User: What surface does the binder cover on this target, a GRF-type domain-containing protein from Solanum?

Target: MRSINLTNLCIEEDDYTTKKKVYCNHGLVVRLKTSWTSNNPGKRYWSCPYYGGPRSCNFWCWKDKENIDPRSKFVIPKLIQKLGELENIVESSQTSALHLNWLRLLKKLTSWEISNKMMIV

Starting binder: MSKEEILEKIYEVADKVVKMVRKLYKRLKKVAKKEGKSSEEFKKIKKRIRTLIKIFIILIEIAVNA

Co-folded model of the target and the binder:
């Protein structure tokens, strides 16, 4: 089973259609990624594809510049931890959509209200 | 709803999703022993688990954007 690439999580399609491409100092086009560190959960950034290694040009640029509120720093890492636990349980699960629980959970979350709030932002 | 209220509801729902996946996983293991991993019941349960994980990912997305 392939692991979920968390750096692609929470990246909207329109984030790829911005007016200008971003380049690292090697001249490579870099894609937008999401951080899941405890200090910056959910913040988006661009970085050199080789960041952290000997070939890195050390390019790093936060798209989201605001500090993350304390409640988000508490809740979101726990959600990521729980996701990791679920992935370990279903190591090779590649099976497609199941209908009922998906719709119920969205409705219970008052998903219409939350979705509208997110769309307005 | 305030951001704090949204995060609280997301955490509550996330906990329920984890519990549902754990129950389905126990059933999946039993079906694998009795009917095999190629059975339709095994495939059906595995499909439900994967959908619940997709829902969990959506909860994370909502939490980030709250």

Model: Its two helices cover the target's long helix from R71 to S92, with hydrophobic L79, L83 and L86 flanked by charged R71, K78, K82 and E85. They also reach a patch around C10 and W36 and a later stretch including W102 and L105. All structures and effects on binding here are computed predictions, not measurements.

User: Does changing the binder by Y11W/K46A/I57W/E61I improve binding?

Model: No, predicted binding is far worse, and no reliable pose emerges. Binder I57 sits against target I4, L9 and L83, where tryptophan may be too bulky, but four simultaneous changes leave the cause open.

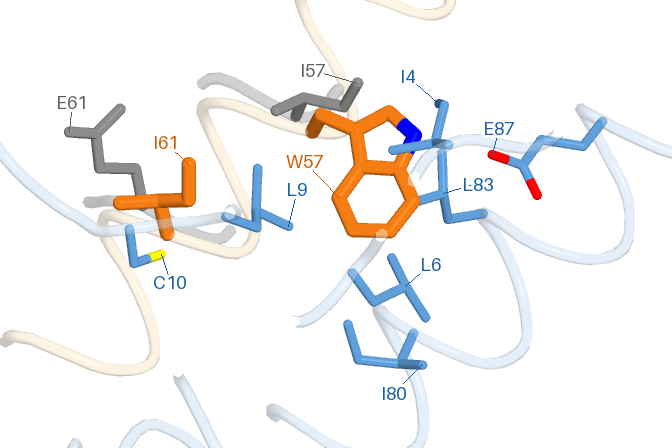
I57W and E61I on the baseline pose near target L9, C10 and L83, with old side chains gray, new ones orange and target residues blue. Throughout, dashed lines are the polar contacts of just the one model drawn; a bond that most other predictions lack is treated as absent in the text.

User: Is binding preserved with I6W/V13W?

Model: No, it is predicted to fall. The new W6 reaches target E113, but W13 finds no lasting partner. The binder shifts, and its I55 leaves target W102, so the added bulk seems to disturb the fit.

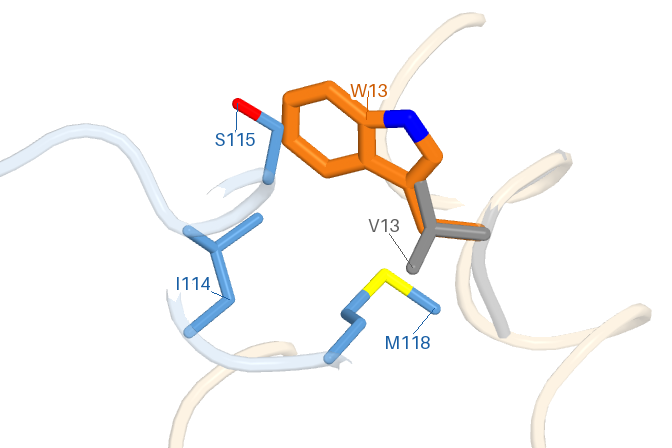
V13W near target I114, S115 and M118.

User: Would K47S/T51F/I55M/V64N bind any differently from the baseline, the best design so far?

Model: Yes, far more weakly in the prediction, with no dependable placement. Binder V64 nestles among target C10, W36, G42 and I76, where polar asparagine may fit poorly. The other changes disturb contacts around target L98 and W102, so the blame may be shared.

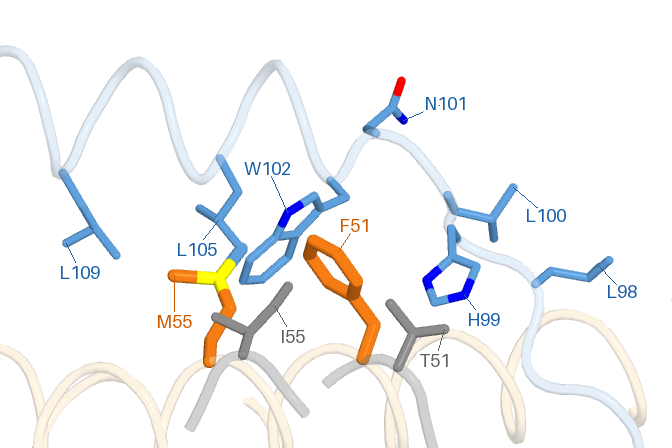
T51F and I55M near target L98, W102 and L105.

User: Does I53M/E61L improve binding?

Model: No, it makes predicted binding worse. Binder I53 touches target L86 and V90, whereas flexible methionine keeps only V90. L61 still meets target C10, and the pose moves. Thinner hydrophobic packing at 53 is a plausible cause.

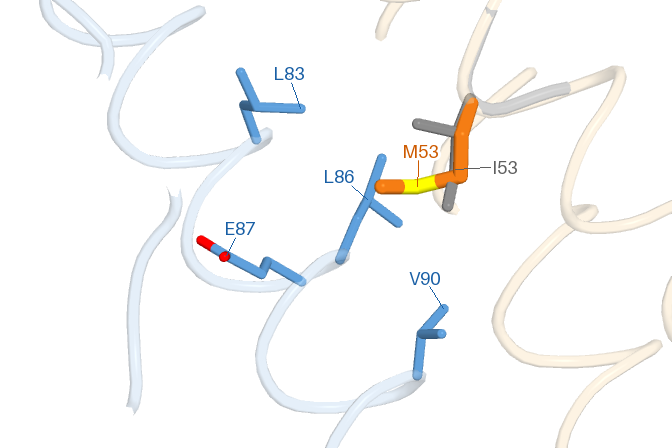
I53M near target L86 and V90.

User: Does binding survive R48V/F56N?

Model: No, predicted binding drops sharply and the pose becomes uncertain. Binder R48 only grazes target L98, but F56 lies against target L79, L83, L86 and K82. Replacing that central ring with a small polar group is the likelier problem.

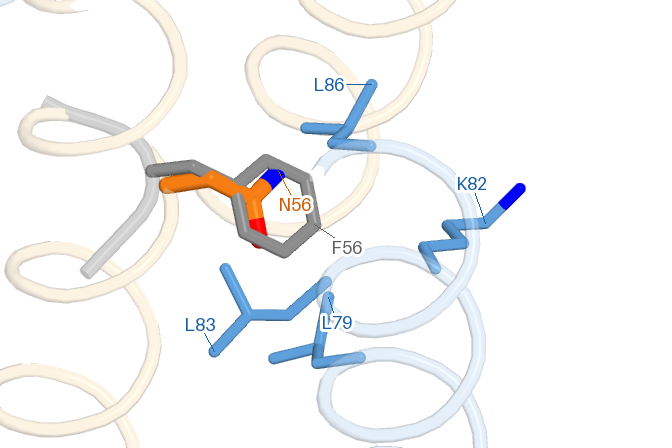
F56N on the baseline pose near target L79, K82, L83 and L86.

User: Would V18K/Y25Q/K54R/V64I make a difference?

Model: Yes, binding is predicted to be much weaker, with no settled pose. Lysine at 18 brings positive charge toward target K82, glutamine removes the ring resting on target I89, and isoleucine may crowd target W36. Any of these could contribute.

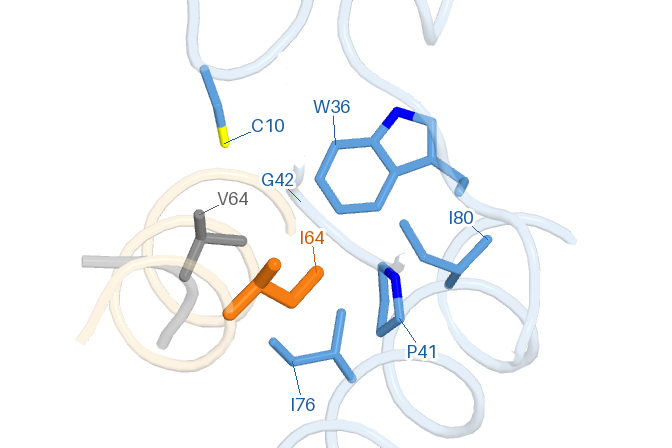
V64I on the baseline pose near target C10, W36 and G42.

User: Does R22W/L59W help?

Model: No, predicted binding is far worse, and the binder cannot be placed reliably. R22W removes a salt bridge with target E85, while L59W puts a large ring where leucine meets target L109. Lost charge pairing and crowding are both possible.

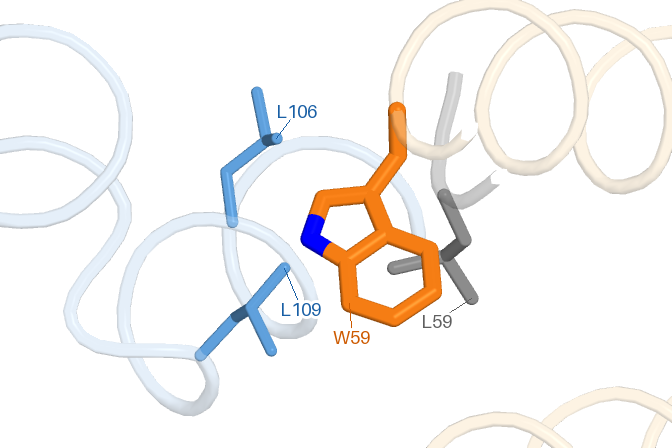
L59W on the baseline pose near target L106 and L109.

User: Is binding preserved with K47R/I57L/I58L/I60M?

Model: No, it is greatly reduced in the prediction, with no trustworthy pose. The changes look conservative, but binder I57 fits against target I4, L9 and L83, and I60 against target W36, L79, I80 and L83. Shape may matter here as well as hydrophobicity.

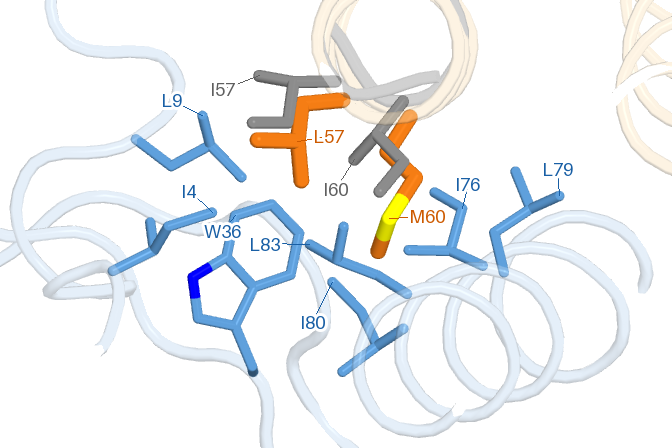
I60M and I57L on the baseline pose near target L9, W36 and L83.

User: Would I53F/K54R bind any differently?

Model: Yes, more strongly by prediction, and it becomes the baseline. F53 keeps target L86 and V90, plausibly covering them better with its ring, while R54 has no steady partner. The binder shifts away from target T95, bringing its I10 onto target L79 and its D15 into a salt bridge with target K82. I53M/E61L gains that bridge too, so the bridge alone is an unlikely explanation.

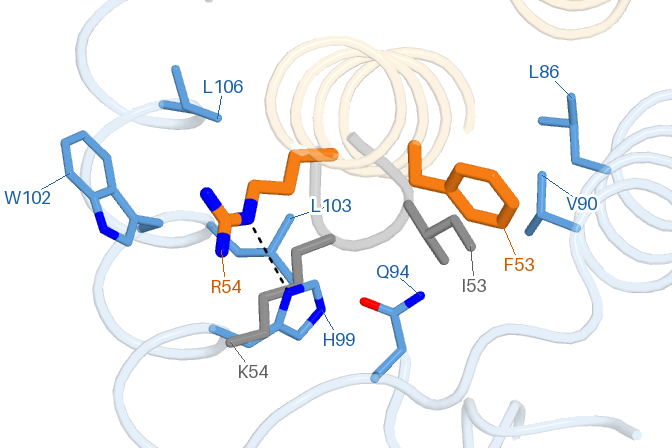
I53F and K54R near target L86, V90 and W102.

User: Does V18I/I58K/I60L/I62V improve on that?

Model: No, predicted binding is far worse. Binder residue 18 loses target L86, and residue 60 trades target W36 for L9 and L79 as the pose moves. Positions 58 and 62 have no steady contact before or after, which points tentatively to the reshaped packing at 18 and 60.

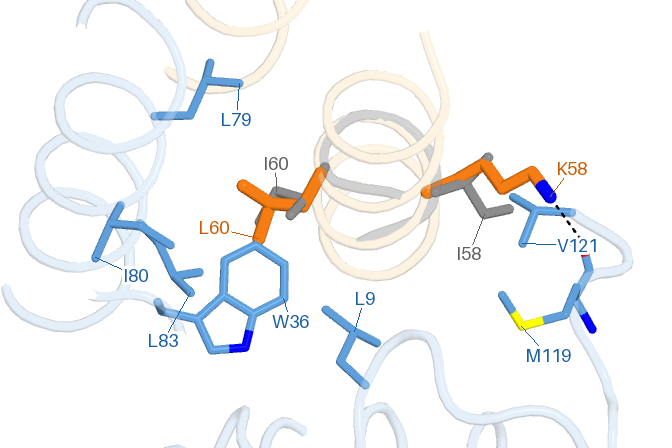
I60L and I58K near target L9, W36, L79 and I80.

User: Is binding preserved with Y11D/K46A?

Model: Preserved and improved, the prediction says, so both changes carry forward. Binder Y11 lies against target V75, K78 and K82, whereas aspartate forms a salt bridge with K78. Binder I60 also picks up target L79. Position 46 has no steady contact either way, so charge pairing is the likelier source.

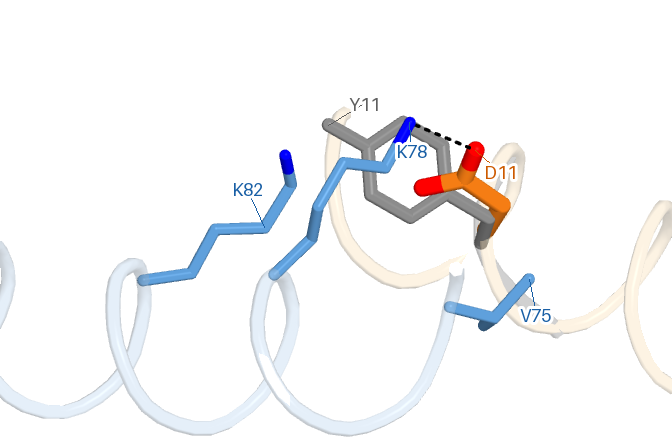
Y11D near target V75, K78 and K82.

User: Would R54E/I58L alter binding?

Model: No, predicted binding is essentially the same, and the baseline stays. E54 gains contact with target W102, while position 58 loses target M118. These effects may cancel, or both may be minor.

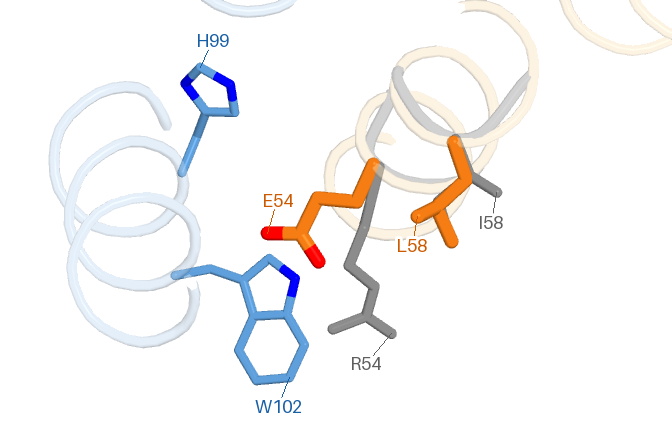
R54E and I58L near target H99 and W102.

User: Does E4L/F56W improve binding?

Model: No, it makes predicted binding far worse. Binder L4 still touches target R71, and W56 keeps phenylalanine's partners while adding a hydrogen bond to the backbone of target L79. The contacts do not explain the loss, though a strained ring or the missing negative charge near R71 might.

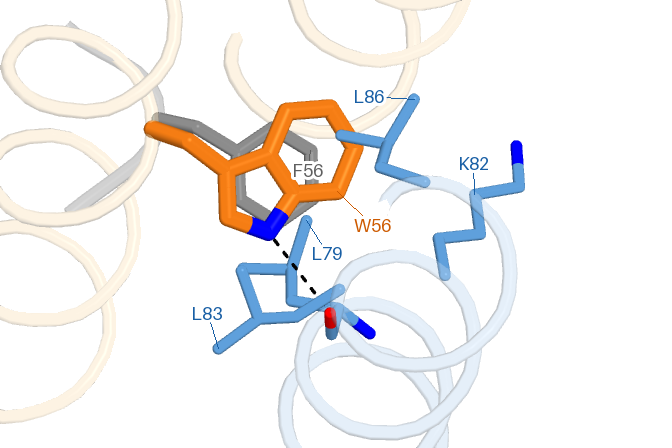
F56W near target L79, K82, L83 and L86.

User: Does binding hold up with R50D/F53W?

Model: Yes, it is essentially preserved in the prediction, leaving the baseline unchanged. W53 adds target I4 and E87 to L86 and V90, while position 50 only brushes the target in either form. There seems to be room for a larger ring, with no evident benefit.

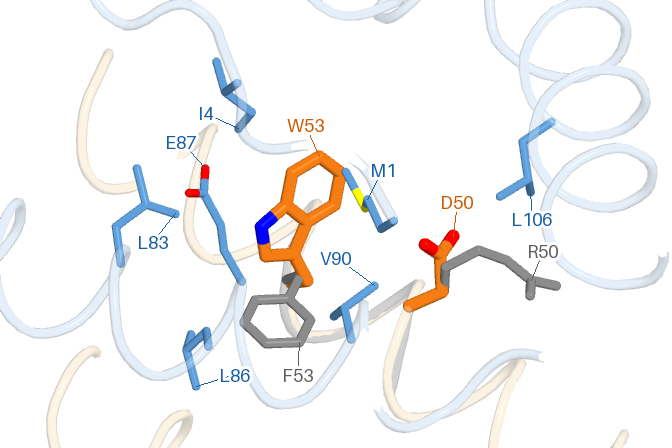
F53W and R50D near target I4, L86, E87 and V90.

User: Would F42Y/R50E/E61K/N65R bind any differently?

Model: Yes, it is predicted to bind more strongly and becomes the baseline. E61K removes a negative charge near target E12 while keeping contact with C10, and R65 forms a salt bridge with E12. In the shifted pose, E50 meets target L105, Y42 grazes target L98, and binder Y25 hydrogen-bonds to the backbone of target S93. Better charge matching is an appealing explanation, but no change is isolated.

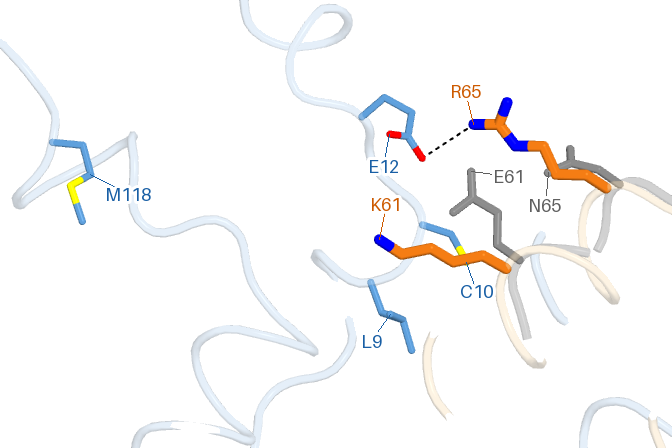
E61K and N65R near target C10 and E12.

User: Does V21G/E40K help?

Model: No, it is predicted to be roughly neutral and is not kept. Glycine gives up most of valine's contact with target L86, and K40 stays clear of the target. New packing elsewhere, such as binder F53 on target L83, may compensate.

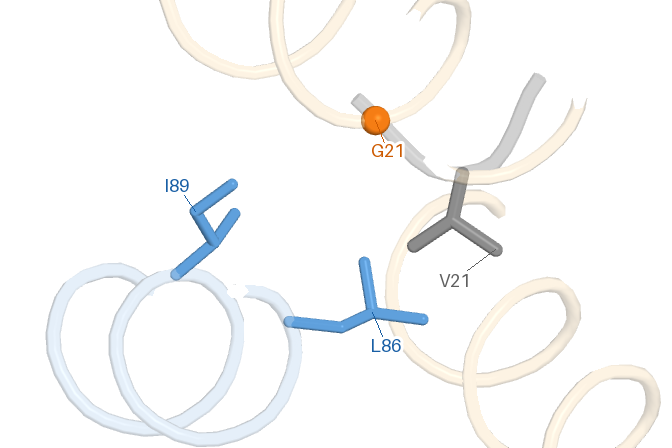
V21G near target L86 and I89.

User: Is binding preserved with V21G/E35K?

Model: Yes, predicted binding is about level, so the baseline stands. G21 again only skims target L86 and I89, and position 35 has no lasting contact. Both glycine designs also lose binder Y25's hydrogen bond to the backbone of target S93, suggesting that this bond and the valine are dispensable.

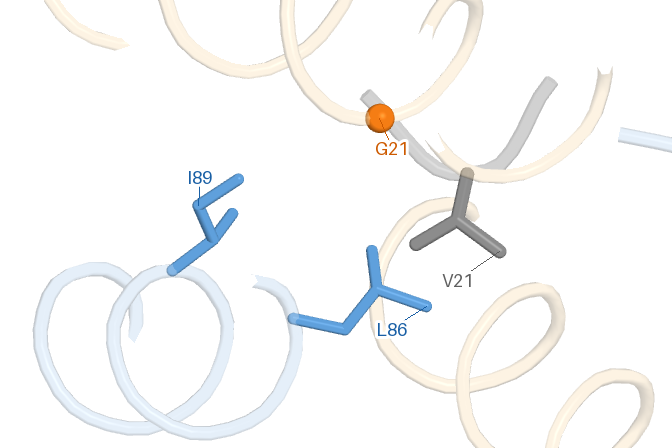
V21G beside target L86 and I89.

User: Would E8R/D15E change anything?

Model: No, predicted binding is essentially no different, and neither change is kept. E15 retains the salt bridge with target K82, although binder D11 loses its own bridge to that lysine. R8 brings like charge near target R71, apparently tolerated at this edge.

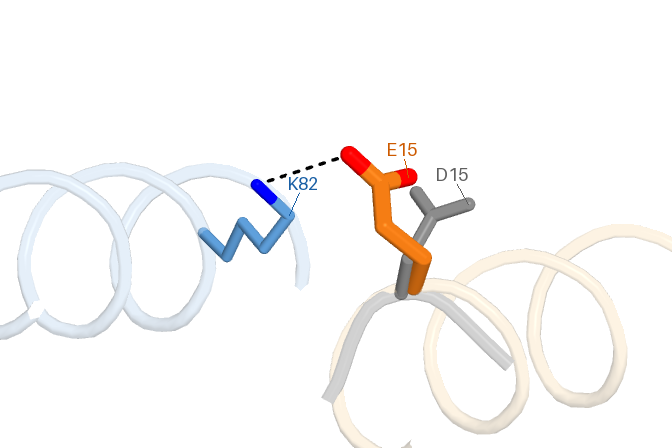
D15E near target K82.

User: Does R54F/L59R improve binding?

Model: No, predicted binding is far worse, with no credible pose. In the baseline, binder R54 now rests on target L105 and L109, and L59 grazes target L79. Arginine at 59 may push charge into hydrophobic surroundings, though the ring at 54 could also disrupt the fit.

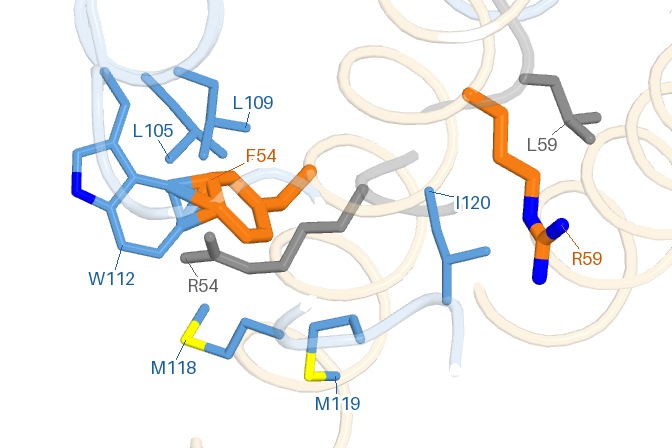
R54F and L59R on the baseline pose near target L105, L109 and M118.

User: Which design comes out best overall?

Model: The one carrying Y11D/F42Y/K46A/R50E/I53F/K54R/E61K/N65R. Its interface is confidently modelled, and its predicted binding is far better than the starting design's.

Its sequence: MSKEEILEKIDEVADKVVKMVRKLYKRLKKVAKKEGKSSEEYKKIAKRIETLFRIFIILIKIAVRA

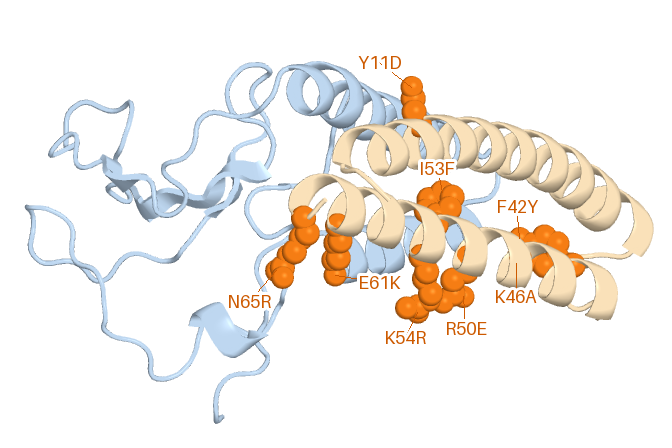
The whole final complex, with the target pale blue, the binder pale orange and side chains that differ from the start as orange spheres.

User: What does this target want from a binder?

Model: The predictions favor a closely fitted hydrophobic center. That means an aromatic ring at binder 53 over target L86 and V90, F56 against target L79, L83 and L86, I57 on target L83, and I60 and V64 by target W36. Binder V18 and Y25 extend the packing over target L86 and I89.

Around that center they favor complementary charges: acidic residues at binder 11 and 15 for target K78 and K82, R22 for target E85, K3 for target D69, and basic residues at 61 and 65 near target E12.

They argue against changing the size, branching or polarity of binder 56, 57, 59, 60 and 64. Every design altering one of these is predicted to bind far worse, even with conservative swaps, although each carries other changes too, so the evidence for any single position is indirect.